# Fitting a nanobody to a bacterial peptidase

This site asks a binder to handle two kinds of chemistry at once. Tryptophan and methionine offer greasy surfaces to cover, but they lie among charged side chains and backbone groups that need polar partners once water is displaced. The target is a peptidase from the Bacteroidota/Chlorobiota group, possibly a single domain of it.

Target sequence: MIESIAHKGLRLLWEKNDASKLPSEQVEKIRRILSILNTAKTLDPLRMIPGYKLHSLSGDLKGFWSVWVTGNYRIYFRFEEGSVFDINYSDYH

Starting nanobody: EVQLVESGGGVVQPGRSLRLSCAASGFDIEHHLMHWVRQAPGKGLEWIGNINGMGITNYNPSLKSLVTISRDDSTNTLYLQMNSLRAEDTAIYYCARGGQPRSRSMRKKLEYWGKGTLVTVSS

The predicted pose of the binder on its target:
Amino acid sequence: MIESIAHKGLRLLWEKNDASKLPSEQVEKIRRILSILNTAKTLDPLRMIPGYKLHSLSGDLKGFWSVWVTGNYRIYFRFEEGSVFDINYSDYH
Amino acid sequence: EVQLVESGGGVVQPGRSLRLSCAASGFDIEHHLMHWVRQAPGKGLEWIGNINGMGITNYNPSLKSLVTISRDDSTNTLYLQMNSLRAEDTAIYYCARGGQPRSRSMRKKLEYWGKGTLVTVSS
Repeated sequence: MIESIAHKGLRLLWEKNDASKLPSEQVEKIRRILSILNTAKTLDPLRMIPGYKLHSLSGDLKGFWSVWVTGNYRIYFRFEEGSVFDINYSDYH
Repeated sequence: EVQLVESGGGVVQPGRSLRLSCAASGFDIEHHLMHWVRQAPGKGLEWIGNINGMGITNYNPSLKSLVTISRDDSTNTLYLQMNSLRAEDTAIYYCARGGQPRSRSMRKKLEYWGKGTLVTVSS
């Protein structure tokens, strides 16, 4: 279950169905990733989707996991016992 | 003005079902994260579940098999269906509007609350 969303654009989409702060071409994939995160009891469903490129992060982001959206965009989050925290969204442009 | 008014509470026998309503005014519930919360006598608040702007529901895992949250956007009304009621389900039931709950600190995110409706489960 999603417990917190750090990124405002993702939070607007999740809470209010307001996609106005996200790239329009990515919105449907972002909805699907958030839906999977909300129902996941483990990370296995994300691992089984090779195009999502699920991996753990290190350094200052130790404890975070990352999934690929498209291009340079990633969604990263913390996961504990079926709960998802601090969901964020990043562009490397 | 934002208002939330719960109704449908009362005295029910164990094993029965009950549907609570929450009439919202001053905003459209289909564009907000809406919650049900209860407080048993002498206890703290317990989050029951929510429904978001995309129509996706989440439930407290301990209550998941007991409850169903739905809404009717045309009447701006939120519903809580409760099944197989037990004495421990006796509580004041509130609807609330607010941000994303946390299982460890859910109450701090809720901005607007109804007055509550009392449900008493008694044989």

All structures and binding changes here are computational predictions, not measurements. Each design is made from, and compared with, the best so far, called the parent. Numbering is sequential along each chain, and residues belong to the nanobody unless labelled as the target's.

## Design 1: M54N

In CDR2, M54 rests against target W14, N17 and R31. What does asparagine do here?

Prediction: The design comes out behind, with no reliable binding pose. A shorter, polar side chain probably cannot cover the same patch.

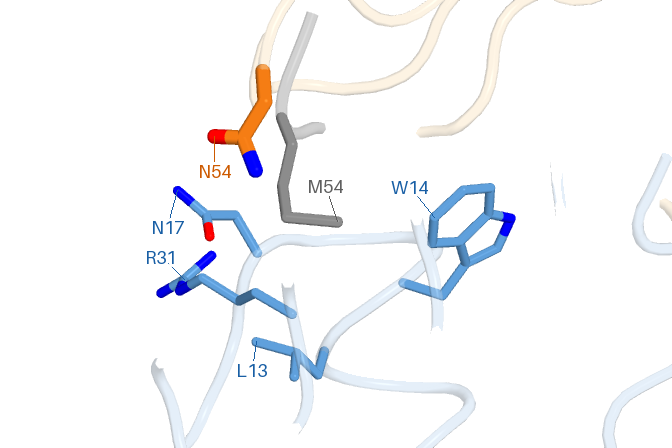
M54N overlaid on the parent's pose near target L13, W14, N17 and R31, with the old side chain gray, the new orange and target residues blue. Each close-up shows one of several predicted models, with close polar atoms joined by dashes; the discussion ignores those that don't recur across predictions.

## Design 2: P101G

P101 in CDR3 only grazes target E3. How does glycine compare?

Prediction: The mutation is computed to be favorable and is carried forward. G101 still grazes target E3, but R102 gains a salt bridge to that residue and packing against target M1, while L33 gains a backbone hydrogen bond with target E15. Removing proline's constraint may let the loop settle differently.

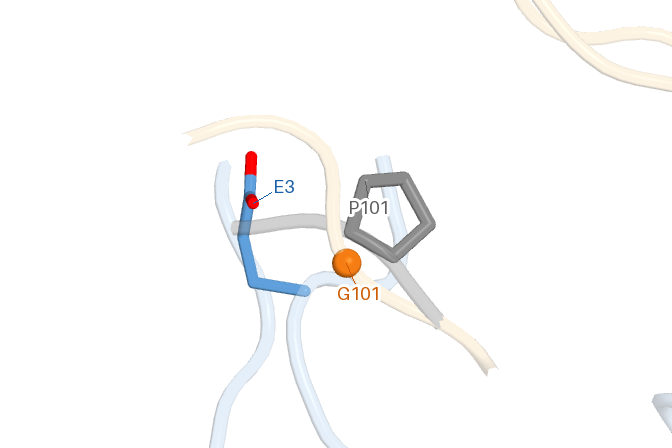
P101G beside target E3.

## Design 3: H31Y and H32Y

In CDR1, H31 brushes target K16, and H32 brushes target E15 and K16. What if both become tyrosine?

Prediction: The pair falls far behind, and its placement is uncertain. The larger rings may crowd this edge of the interface.

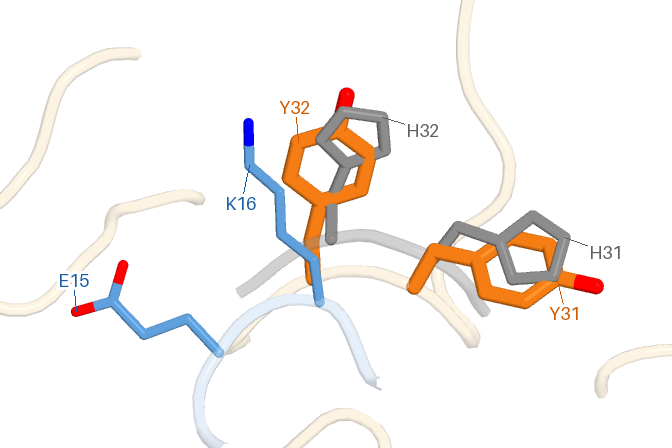
H31Y and H32Y with target E15 and K16.

## Design 4: M54V

How does valine fare where M54 meets target W14, N17 and R31?

Prediction: Modelled affinity is much lower, and no dependable pose emerges. Since asparagine also loses, methionine's length and flexibility seem to matter beyond its greasiness.

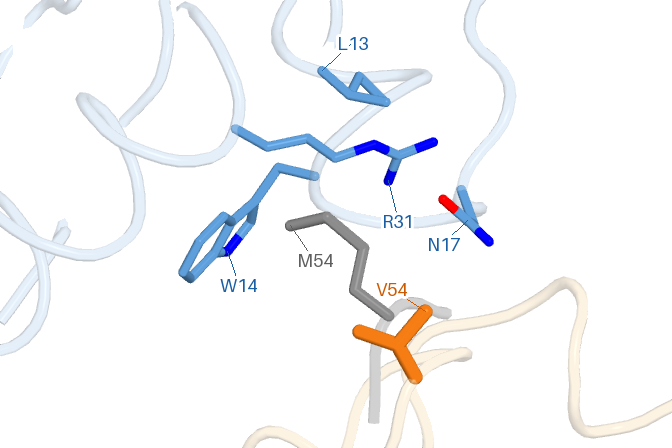
M54V overlaid on the parent's pose near target L13, W14, N17 and R31.

## Design 5: H31I and N58W

H31 lightly touches target K16, while N58 in CDR2 lies against target M1 and hydrogen-bonds to target N38. What follows when both turn hydrophobic?

Prediction: The combination is computed to be strongly unfavorable, with no trustworthy pose. Tryptophan may be too bulky for asparagine's place, though either mutation could contribute.

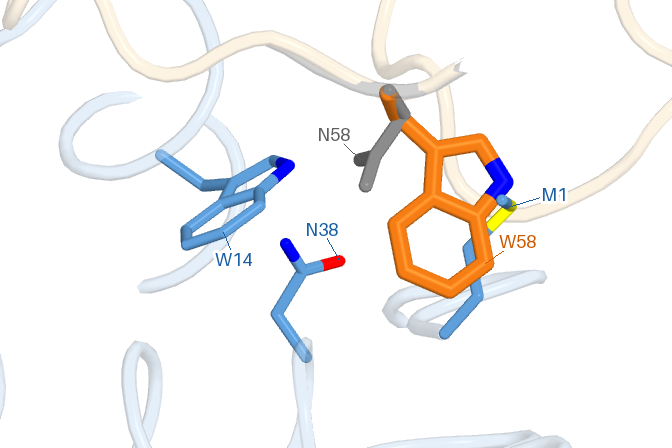
N58W overlaid on the parent's pose near target M1, W14 and N38.

## Design 6: L33R and Q100L

L33 in CDR1 meets target E15 through packing and a backbone hydrogen bond. Q100 in CDR3 hydrogen-bonds with target I2, W14 and E15. What do arginine and leucine do in their places?

Prediction: Together they are expected to be very harmful, and the pose is unresolved. Crowding at 33 or lost polar bonds at 100 could be responsible.

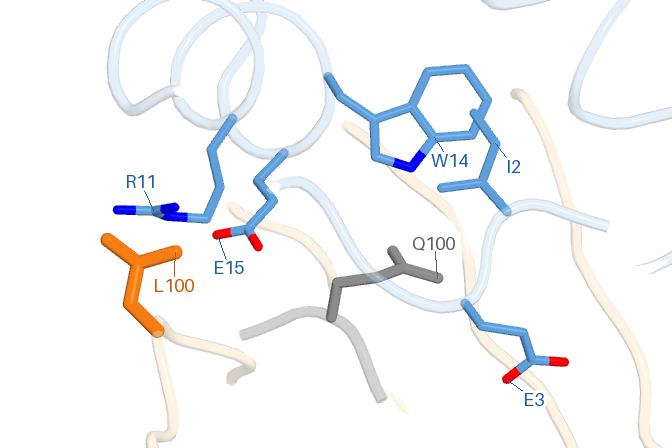
Q100L overlaid on the parent's pose near target I2, E3, R11, W14 and E15.

## Design 7: N52V

N52 in CDR2 leans on target W14 and hydrogen-bonds to its backbone. How does valine compare?

Prediction: Computed affinity is lower. V52 keeps the packing but cannot make the hydrogen bond, a likely cause. Nearby contacts also shift: G53 and M54 gain backbone bonds to target W14, while Q100 loses its bond to that residue.

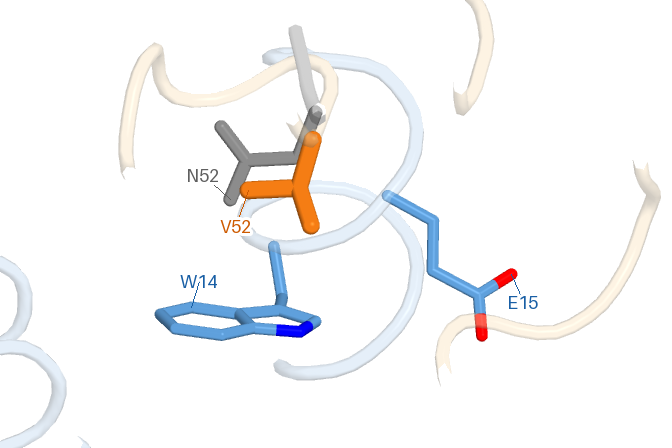
N52V with target W14 and E15.

## Design 8: H32Y

H32 skims target E15 and K16. What does tyrosine do on its own?

Prediction: This design comes out behind. Y32 packs against target K16, but L33 loses its backbone bond with target E15, perhaps a poor trade. The larger loss in design 3 suggests that H31Y adds harm there.

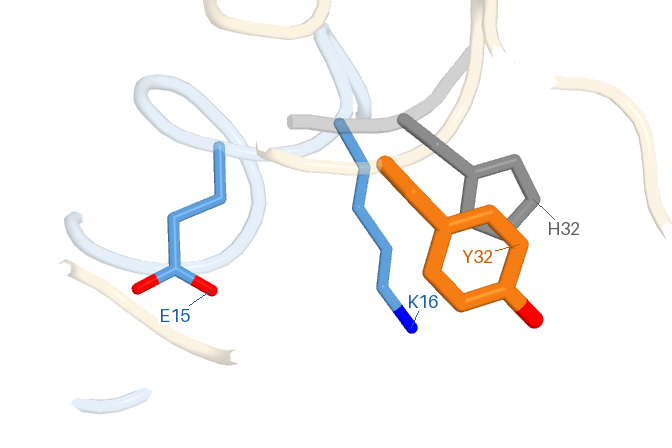
H32Y with target E15 and K16.

## Design 9: Y59E

Y59 in CDR2 has only glancing contact with target M1. What if it becomes glutamate?

Prediction: The mutation is computed to be deleterious. E59 makes no lasting contact, L33 lets go of target E15, and Q100 trades its bond to target I2 for packing against target R11 and E15. The tyrosine may support the interface indirectly.

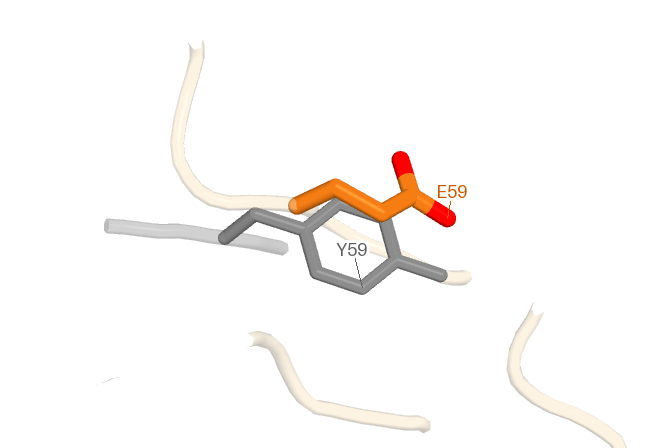
Y59E, with no target residue close enough to draw.

## Design 10: N58D and R102I

N58 contacts target M1 and N38. R102 in CDR3 lies against target M1 and E3, forming a salt bridge with the latter. What comes of adding a negative charge and removing a positive one?

Prediction: Expected affinity drops sharply, and the nanobody cannot be placed reliably. Disturbed polar pairing at either position could explain it.

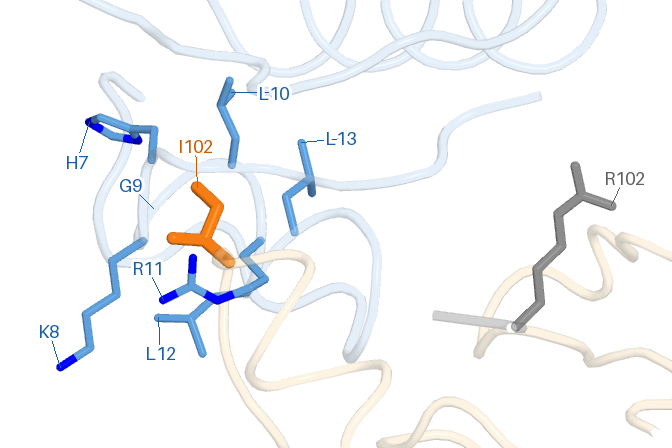
R102I overlaid on the parent's pose near target residues H7 through L13.

## Design 11: R107L

R107 in CDR3 has no stable contact with the target. Does leucine make a difference?

Prediction: The design comes out far ahead and becomes the parent. L107 has no stable contact either, but R104 now packs against target E3. R102 exchanges its contact with target M1 and its salt bridge for packing on target A6, near the like-charged target R11, and L33 loses its backbone bond to target E15. The benefit may come from reshaping CDR3, though these mixed changes do not clearly explain its size.

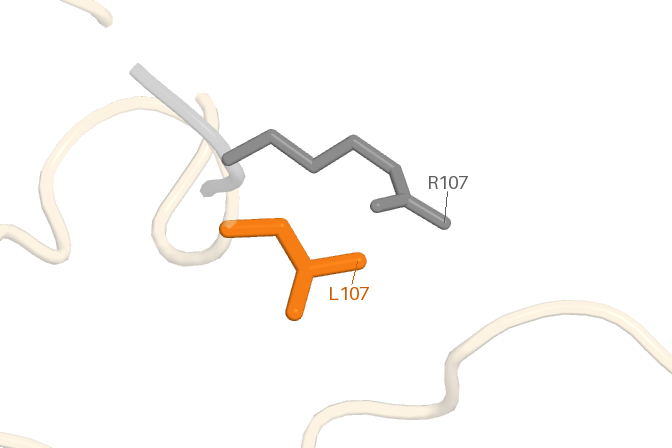
R107L, with the old binder overlaid on the new pose and no target residue close enough to draw.

## Design 12: G99R

G99 in CDR3 just reaches target E15. How does arginine fare near this acid?

Prediction: It is computed to be highly unfavorable. R99 finds no steady partner on the target, and L33 loses its packing on target E15, although Q100 gains some on target R11. The loop may need glycine's small size or flexibility.

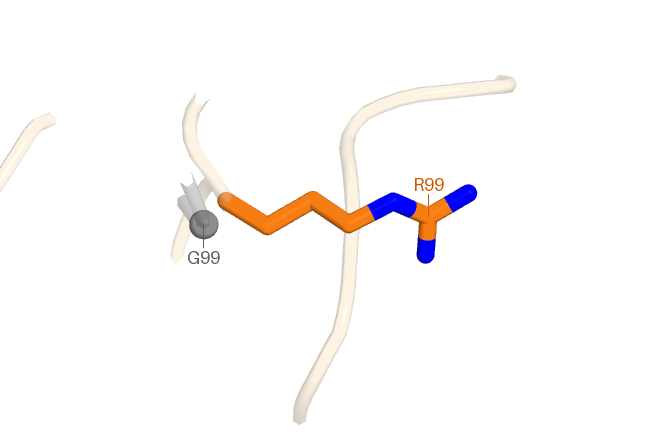
G99R, with no target residue close enough to draw.

## Design 13: R102E and S103N

R102 rests on target A6 near the positive target R11, and its neighbor S103 grazes target E3 and S4. What does a charge reversal with an adjacent asparagine do?

Prediction: Modelled affinity is far lower. Both new residues hydrogen-bond with target E3, and E102 packs against target E3 and F85. However, R104 loses its salt bridges to target E3 and E80, which probably outweighs those gains.

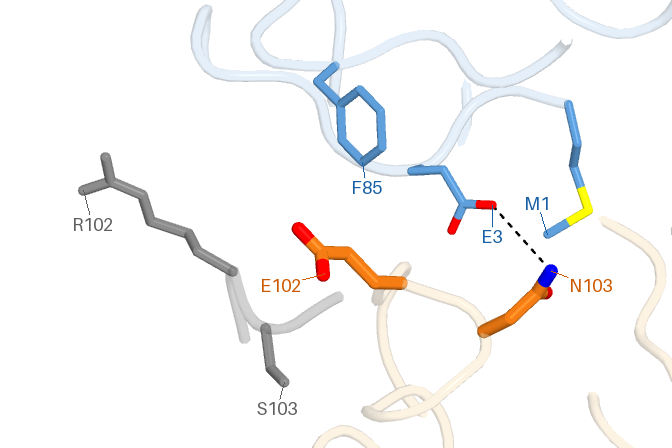
R102E and S103N near target M1, E3 and F85, with the old binder overlaid on the new pose.

## Design 14: N58V

N58 sits against target M1 and hydrogen-bonds to target N38. What happens with valine alone?

Prediction: The mutation is expected to be severely deleterious, leaving no credible pose. Valine's side chain cannot hydrogen-bond, which suggests that the link to target N38 matters.

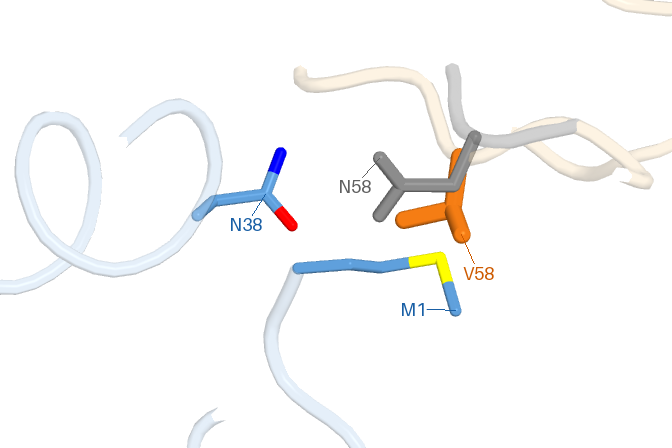
N58V with target M1 and N38.

## Design 15: M106P

M106 in CDR3 brushes target M1, I2 and E3. How does proline compare?

Prediction: The design comes out behind. P106 has no persistent target contact, so the cost may lie in losing those light touches or in stiffening the loop.

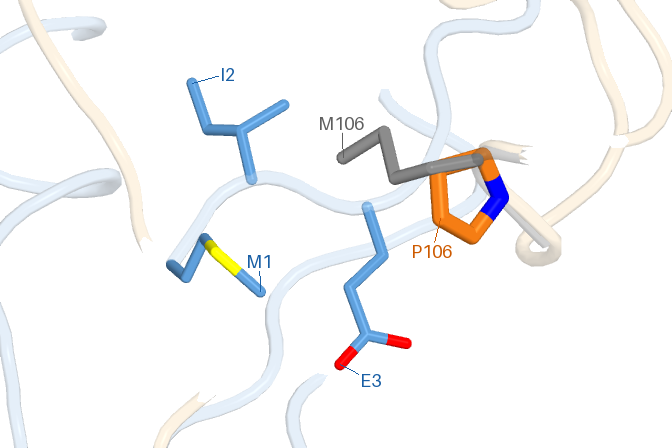
M106P with target M1, I2 and E3.

## Design 16: E30S and L33N

In CDR1, E30 skims target K16 and L33 rests against target E15. What do small, neutral, polar residues do here?

Prediction: The pair is computed to be beneficial, and both mutations are kept. S30 makes no steady contact. N33 retains the packing and adds side-chain and backbone hydrogen bonds to target E15, while Q100 gains bonds to target R11. An amide plausibly suits the acid better than leucine does, but neither mutation is tested alone.

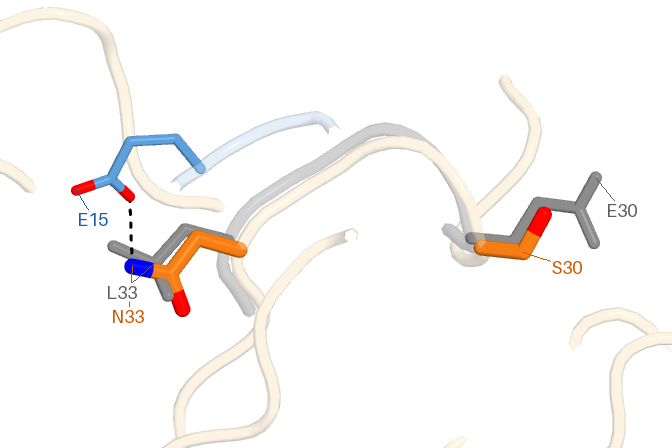
L33N and E30S with target E15.

## Design 17: N52H

N52 hydrogen-bonds to the backbone of target W14. What about histidine, which is also polar?

Prediction: Expected affinity is much lower, with no well-defined pose. Taken with N52V, this suggests that the position needs both compactness and hydrogen bonding.

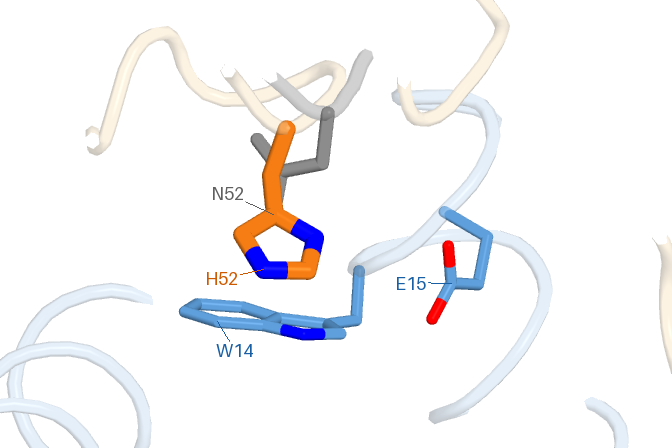
N52H with target W14 and E15.

## Design 18: N33K

N33 packs against and hydrogen-bonds to target E15. How does a positive lysine compare?

Prediction: It comes out far behind, and its pose is uncertain. Despite the complementary charge, lysine may be too long, as may arginine in design 6.

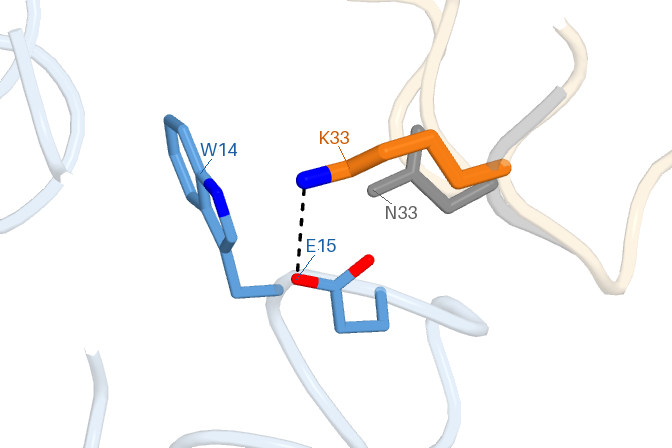
N33K with target W14 and E15.

## Design 19: I56V

I56 in CDR2 lies against target W14. What does trimming one carbon do?

Prediction: The mutation is computed to be about neutral, and the parent keeps I56. Valine still contacts target W14, so the extra carbon seems dispensable.

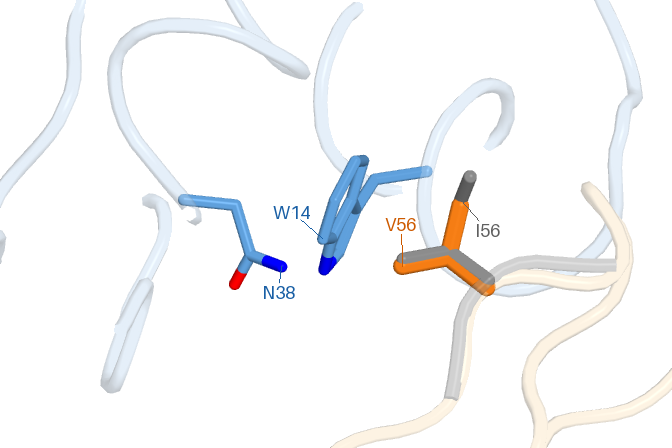
I56V with target W14 and N38.

## What this target wants from a binder

The best overall is design 16, which carries E30S, L33N, P101G and R107L. It comes out far ahead of the start in the prediction, with a confidently modelled interface.

Final nanobody: EVQLVESGGGVVQPGRSLRLSCAASGFDISHHNMHWVRQAPGKGLEWIGNINGMGITNYNPSLKSLVTISRDDSTNTLYLQMNSLRAEDTAIYYCARGGQGRSRSMLKKLEYWGKGTLVTVSS

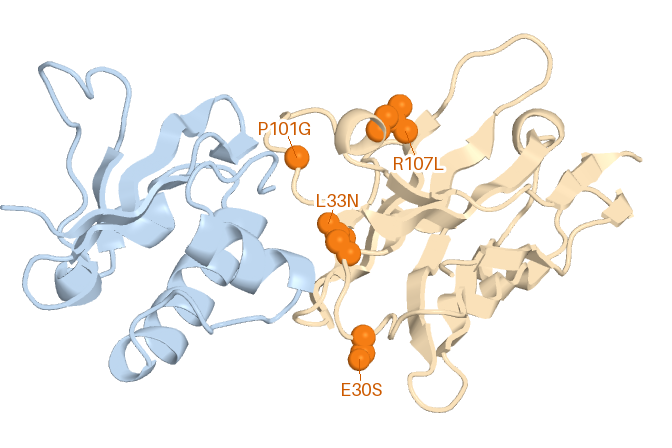
The final complex, with the target pale blue, the binder pale orange and side chains that differ from the start as orange spheres.

The predictions favor compact hydrogen-bonding side chains at the center: N33 for target E15, N52 for the backbone of target W14, and N58 for target N38. Hydrophobic packing surrounds them. Target W14 is covered by the long, flexible M54 and by either isoleucine or valine at 56, while framework W47 rests on target M1.

In CDR3, Q100 hydrogen-bonds to target R11, and the positive R104 pairs with target E3 and E80. The predictions also favor glycine at 99 and 101 and leucine over arginine at 107, apparently for their effects on loop shape.

They argue against shortening M54, replacing the central asparagines, putting tyrosines at 31 and 32, or introducing Y59E or M106P. They also disfavor long positive side chains at 33 or 99, even with target E15 nearby: an opposite charge seems useful only where the geometry lets it pair.